# A minibinder against a Clostridiaceae MEDS domain

The binder covers a mixed surface on a MEDS domain-containing protein from Clostridiaceae. Strands, helices and loops contribute a patch of aromatic and aliphatic side chains, bordered by histidine, asparagines and charged residues.

Target sequence: MINSDIFGFHSSFYYYGLEHLVLNMCKYIKDGIDKREKACIYTDQRIYLNLSKYLGEYGSYVECFDAGEMMNYYKKMKLDKIKLDLSKFIERNIEKGYTGIRFILQIDYVISKTCVEDFLRLDKDISNIISGARASCMCIYDFEDYLNNKDFIDDNVLKESYKNHFFRLYNGELKEHNLLMNLK

Starting binder, 91 residues: MTPQQRINKALAQKAIDAAEEYLAMEPGSFGELADKLDPLVKAIVESDPDSYLARSTLKMIRAGKENLKTPLSRLLNLEVIPDRLFEYIRQ

Structure prediction before any mutation:
Amino acid sequence: MINSDIFGFHSSFYYYGLEHLVLNMCKYIKDGIDKREKACIYTDQRIYLNLSKYLGEYGSYVECFDAGEMMNYYKKMKLDKIKLDLSKFIERNIEKGYTGIRFILQIDYVISKTCVEDFLRLDKDISNIISGARASCMCIYDFEDYLNNKDFIDDNVLKESYKNHFFRLYNGELKEHNLLMNLK
Amino acid sequence: MTPQQRINKALAQKAIDAAEEYLAMEPGSFGELADKLDPLVKAIVESDPDSYLARSTLKMIRAGKENLKTPLSRLLNLEVIPDRLFEYIRQ
Repeated sequence: MINSDIFGFHSSFYYYGLEHLVLNMCKYIKDGIDKREKACIYTDQRIYLNLSKYLGEYGSYVECFDAGEMMNYYKKMKLDKIKLDLSKFIERNIEKGYTGIRFILQIDYVISKTCVEDFLRLDKDISNIISGARASCMCIYDFEDYLNNKDFIDDNVLKESYKNHFFRLYNGELKEHNLLMNLK
Repeated sequence: MTPQQRINKALAQKAIDAAEEYLAMEPGSFGELADKLDPLVKAIVESDPDSYLARSTLKMIRAGKENLKTPLSRLLNLEVIPDRLFEYIRQ
């Protein structure tokens, strides 16, 4: 999938339906595990269970976290403290033999546990938070919600998702957003 | 792989090619591309009606034509469609 490390990358993935999500995220997670990265995911229980089922033995290298707790922590802490705590978390995992961390955020789930405004503030900060760290962040957006309901992914969230990420996952590769193809 | 599976994968690839050509060149109207993709994916659905990937892709094409209002949303829809069809081909 990816020939080089992706540390510091703040990336997006737009999915339609459970199968599209699971097939692509399992491949993304397996690519990281093949590079000895740990996967740290913020997904709801349904998504986590489906990912675990498809990953099989690879699932031992995946840890699932609570988005509500993450957002509460983010809202209460200064950015410098967050970066320090991230560095400590990464260092503990390096001591266990990992090379770094792949974070995956299911955005509709994150928004459901807080509000759109607080999520958008976090999303603008993520690139800075992971800058210089042995970590990456993949934000995955439910395009089915956008297209049919807009319960969590509305026009503003979609617009900001395009602005806040340098890379987008397409056909197993990270593509840059600012290519000559307008709004690719 | 059965002969029908081979045909359906070819139809999916043709739909992918059409979407990527549109995105790489001067795009016509969004509706024109949707009208081009619909019969290709519909043919897959008719011969492989149990495929969630195929059925939901067809629904996505139709919902997008009806519901999408902004250039960005239309552009992203046109990238998500072939991304799903790549997964159909890989199965």

Binder helix 4 makes most of the starting contacts, running from target Y146 and F143, past Y14 and Y170, to H20, N24 and K27. Helix 3 lies alongside it. Each round edits the parent, meaning the best design so far. Every structure and binding effect described here is computed, not measured.

## Helix 4 and its flanks

Round 1 is L76Y+E79G+D83N. Binder L76 rests against target Y14, F143 and L158. Binder E79 pairs with target R168 and touches Y170, while binder D83 hydrogen-bonds to target H20 and the N171 backbone. The variant is predicted to bind far worse than the parent. It has no reliable placement on the target, so crowding, a lost salt bridge and a helix loosened by glycine all remain possible causes.

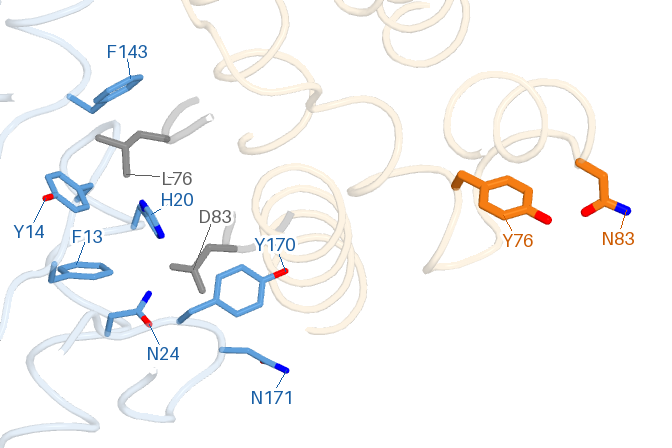
L76Y and D83N laid onto the parent's pose near target Y14, H20, F143 and N171, with old side chains gray, new ones orange and target residues blue. Throughout, dashed lines are the polar contacts of just the one model drawn; the text counts only contacts that most of the models share.

Round 2 takes L76Y alone, replacing the leucine that faces target Y14, F143 and L158. If this edit is made, binding is expected to be much poorer. Again no dependable complex emerges. The hydrophobic pocket probably cannot accommodate a larger, rigid ring with a polar hydroxyl, which could by itself account for round 1.

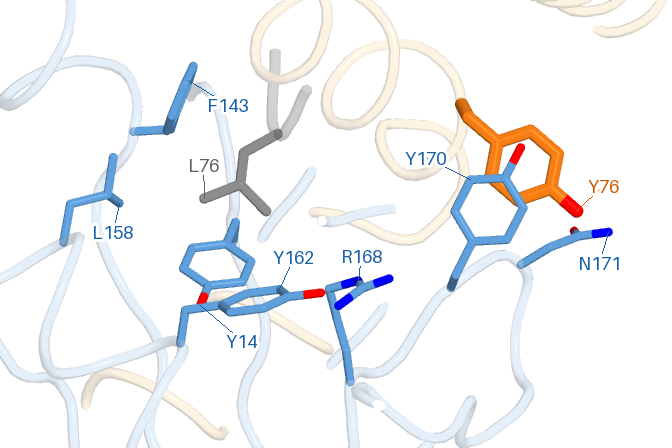
L76Y overlaid on the parent's pose among target Y14, F143, L158 and Y162.

Round 3 is P71F+F86L+E87V. Binder P71 has no steady partner, F86 lies against target Y170 and N171, and binder E87 touches target L23 and hydrogen-bonds to N24. Introduced together, these edits are a large setback for predicted binding. The variant's position is uncertain. Giving up the broad aromatic face at 86 may matter, but the edits cannot be separated.

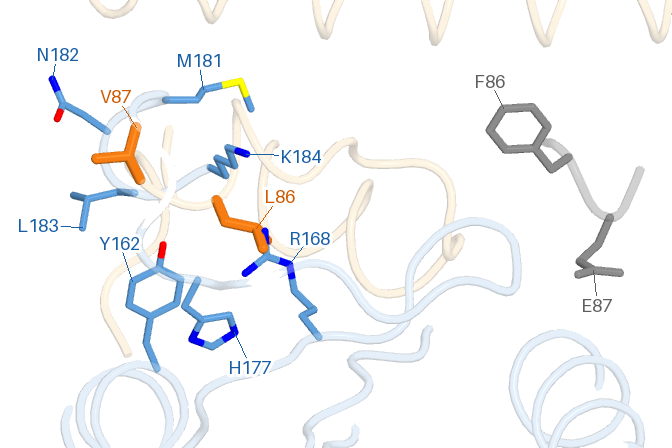
E87V and F86L overlaid on the parent's pose, with target Y162, R168, M181 and L183 drawn.

Round 4 is A63M+P71R. Binder A63, on helix 3, sits against target L147, while binder P71 makes no lasting contact. Assessed against the target, the variant shows a large loss in computed affinity. No trustworthy structure is available to explain it. Methionine may be too long for the gap, or replacing proline may disturb the start of helix 4.

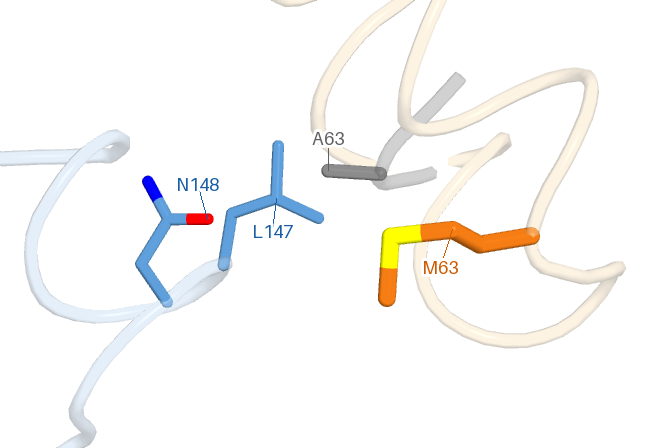
A63M overlaid on the parent's pose beside target L147 and N148.

## The middle and C-terminal end of helix 4

Round 5 is R84A+R90L. Binder R84 leans on target Y16 and H20 and hydrogen-bonds to the Y16 backbone. Binder R90 hydrogen-bonds to target N171, close to the like charge of K27. The variant's predicted affinity sinks far below the parent's. Its binding geometry is unresolved. Neither new side chain can form a hydrogen bond, but this pair does not reveal which edit matters.

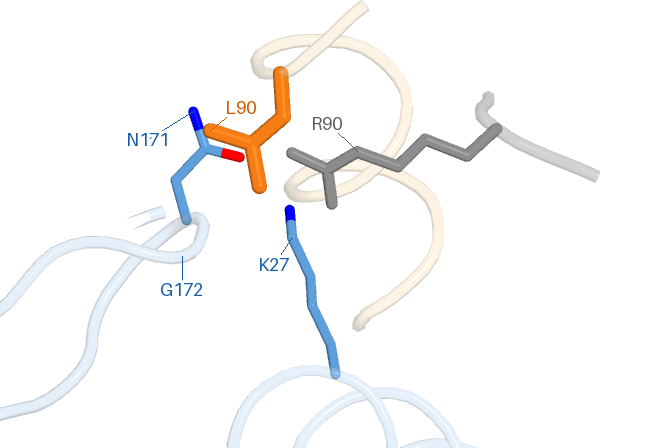
R90L overlaid on the parent's pose near target K27, N171 and G172.

Round 6 is E79L, which removes the glutamate that forms a salt bridge with target R168 and touches Y170. Predicted affinity comes out about flat, and the parent stays. The leucine packs against target R168, while binder A63 loses contact with target L147. The salt bridge seems dispensable, perhaps because nonpolar contact with the arginine's long side chain compensates.

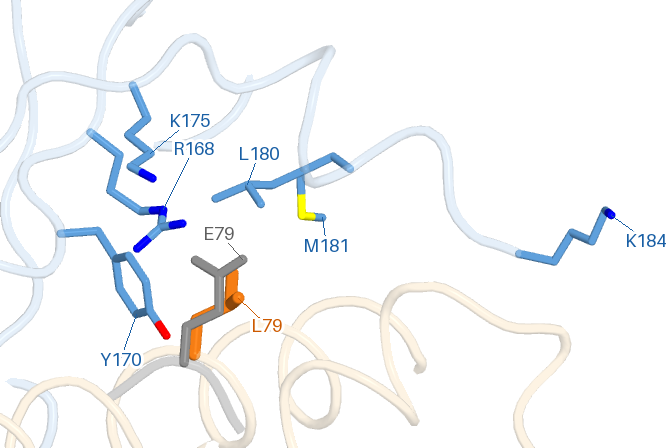
E79L with target R168, Y170, K175 and M181.

Round 7 is P71V+V80M. Binder P71 has no regular contact, whereas V80 nestles against target Y14 and F143. The variant is predicted to bind far worse. It cannot be placed with confidence, and either edit may be responsible. Every variant so far that replaces P71 fares badly, hinting at a structural role, although each also changes a contact residue.

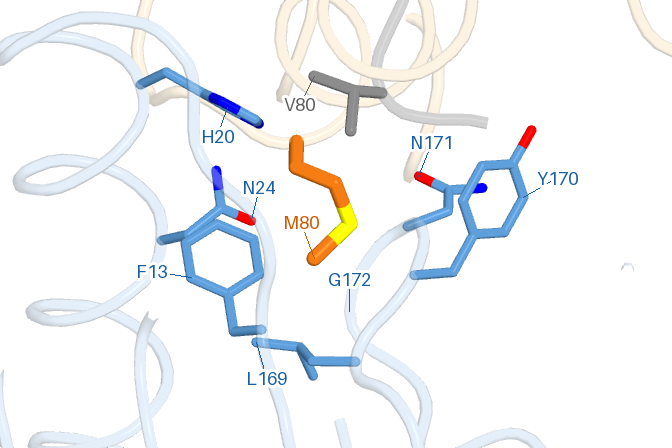
V80M overlaid on the parent's pose, with target F13, H20, Y170 and N171 drawn.

Round 8 is R90V alone, at the arginine that hydrogen-bonds to target N171 near K27. With this edit, binding is expected to be much poorer. No reliable complex shows why. A reasonable inference is that arginine's reach and hydrogen bond are worth more than any relief from repulsion by the lysine.

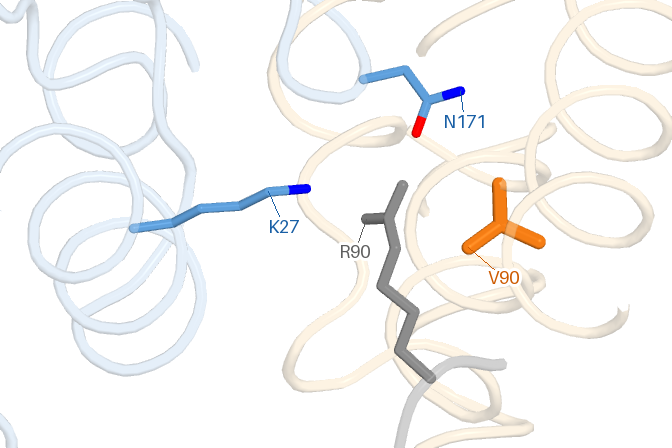
R90V overlaid on the parent's pose beside target K27 and N171.

Round 9 is R84V, replacing the arginine that touches target Y16 and H20 and bonds to the Y16 backbone. Introduced into this binder, it is a large improvement in predicted binding, and the variant becomes the parent. V84 keeps only the contact with target H20. Binder L53 now reaches that histidine too, while binder M60 leaves target F143. A compact nonpolar side chain may let the helices settle better around the histidine. Together with round 8, this makes R90L the likelier culprit in round 5.

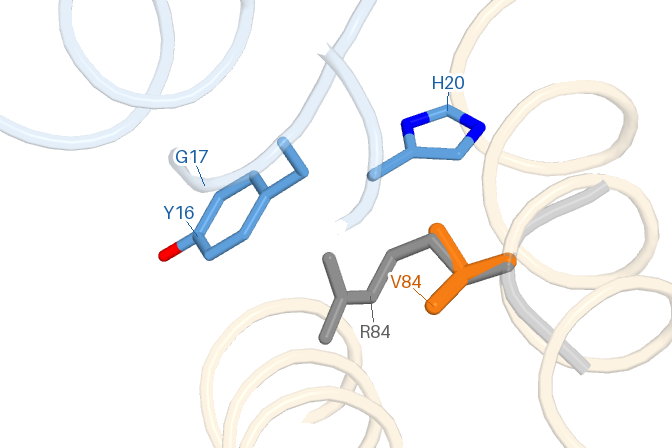
R84V with target Y16, G17 and H20.

## The polar edge and the target's C-terminal stretch

Round 10 is M25Y+L75V+E87D. In this parent, binder M25 (helix 1) and L75 have no steady target contact. Binder E87 touches target L23, hydrogen-bonds to N24 and forms a salt bridge with K27. The variant shows a gain in computed affinity and is carried forward. Binder Y25 still has no regular partner, V75 meets target L180, and binder D87 keeps all the glutamate's interactions. The shorter acid may hold them with less flexibility to lose, but no edit can be credited alone.

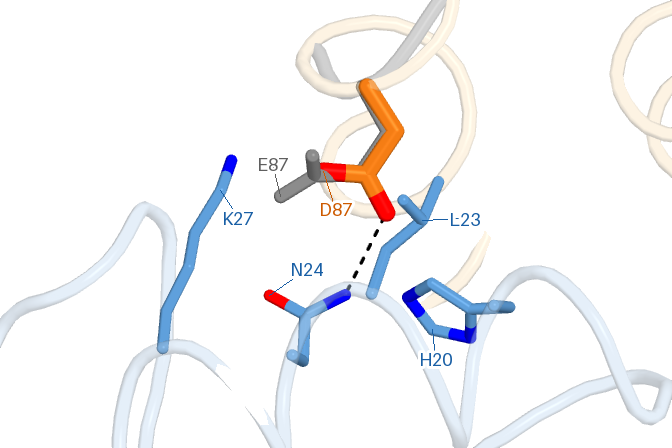
E87D with target H20, L23, N24 and K27.

Round 11 is D83E+D87E, lengthening both acids by one carbon. Binder D83 bonds to target H20 and the N171 backbone and touches Y170, while binder D87 engages target L23, N24 and K27. Predicted affinity falls below the parent's. Both glutamates keep those partners and E83 adds target F13, yet binder V75 loses target L180 and binder Q91 loses a hydrogen bond to target E19. Longer side chains may preserve local bonds by nudging the helix out of position elsewhere.

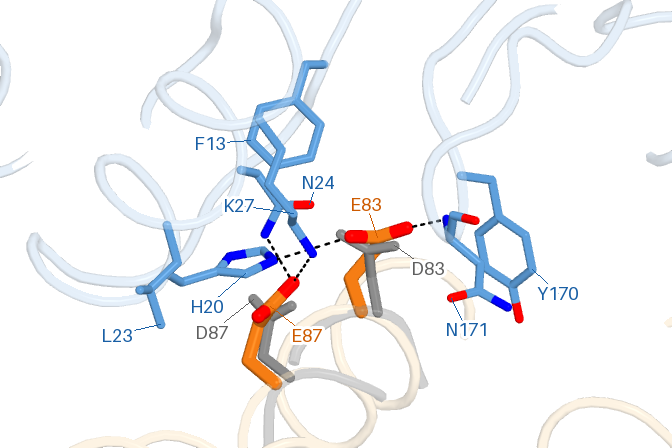
D83E and D87E with target F13, H20, N24, K27 and N171.

Round 12 is V75L+P82M. Binder V75, which reverts to leucine, touches target L180, and binder P82 lies against target Y170. The variant is predicted to bind better and becomes the parent. L75 only grazes target Y162, and M82 just brushes target Y170. Binder L53 gains target L23 and binder E79 gains target Y170, while the links from binder E20 to target Y170 and binder D87 to target K27 disappear. These contacts do not clearly explain the gain. Removing a mid-helix proline may steady helix 4, though that edit is not tested alone.

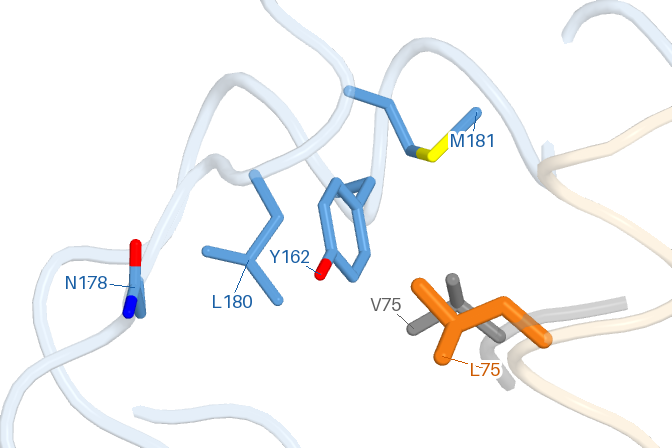
V75L with target Y162, N178, L180 and M181.

## The aromatic patch and its polar border

Round 13 is G64I+L72Y+V80M. Binder G64 lightly touches target L147, binder L72 rests on target K159, Y162 and L183, and binder V80 meets target Y14 and F143. If these edits are made, binding is expected to be poorer. I64 finds no steady partner, and Y72 keeps target Y162 but trades the others for L158. Binder M80 adds target Y15 and Y16, while binder M60 shifts from target L147 to F143. The extra bulk seems to rearrange the packing without improving the fit.

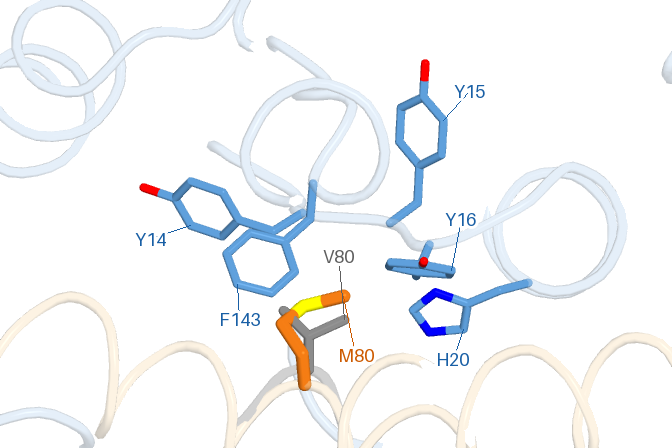
V80M with target Y14, Y15, Y16 and F143.

Round 14 is L76I, at the leucine now surrounded by target Y14, F143, L158 and Y162. In this binder it is a roughly neutral change for predicted binding, so the parent stays. Isoleucine keeps all but Y162, while binder V80 gains target Y15 and binder M82 settles against target Y170. Set beside L76Y, this suggests that the pocket accepts different branching if size and aliphatic character are preserved.

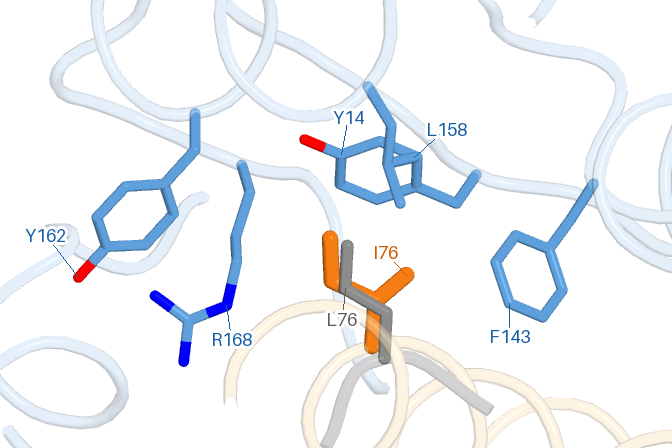
L76I with target Y14, F143, L158 and Y162.

Round 15 is D83L+D87N+R90I. The old residues hydrogen-bond, respectively, to target H20 and the N171 backbone, to N24, and to N171. The variant shows a large loss in computed affinity. L83 packs among target F13, H20, N24 and N171 without hydrogen bonds, binder N87 retains target L23 and N24, and binder I90 has no stable contact. Among other shifts, binder L53 loses target H20. The missing polar bonds at 83 and 90 are the likeliest cause, consistent with R90V.

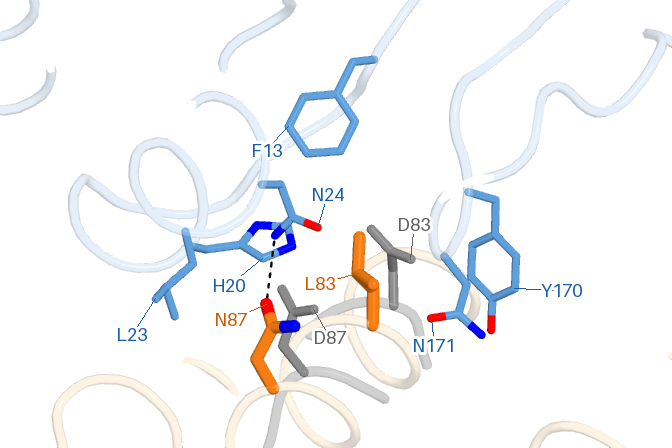
D83L and D87N with target F13, H20, L23, N24 and N171.

## The whole interface

The best design overall comes from round 12. It carries M25Y+P82M+R84V+E87D relative to the start and is predicted to bind far better.

Final binder: MTPQQRINKALAQKAIDAAEEYLAYEPGSFGELADKLDPLVKAIVESDPDSYLARSTLKMIRAGKENLKTPLSRLLNLEVIMDVLFDYIRQ

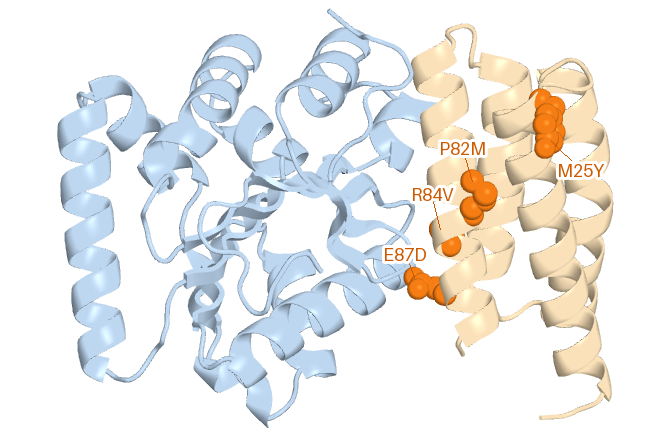
The final complex, with the target pale blue, the binder pale orange and side chains that differ from the start as orange spheres.

The predictions favor a helix that presents moderately sized aliphatic side chains to the target's aromatic patch. That means leucine or isoleucine at binder position 76, flanked by L72 and V80, against target Y14, F143, L158 and Y162. Beside target H20, valine at 84 is strongly preferred to arginine, while position 79 accepts glutamate or leucine against target R168.

At the polar edge, the predictions favor binder R90 reaching target N171. On evidence from combined edits only, they also favor aspartates at 83 and 87 for target H20 and N24, phenylalanine at 86 against target Y170, proline at 71 and methionine over proline at 82. They weigh against tyrosine at 76, added bulk across 64, 72 and 80 together, and nonpolar replacements for the side chains that hydrogen-bond to target H20 and N171.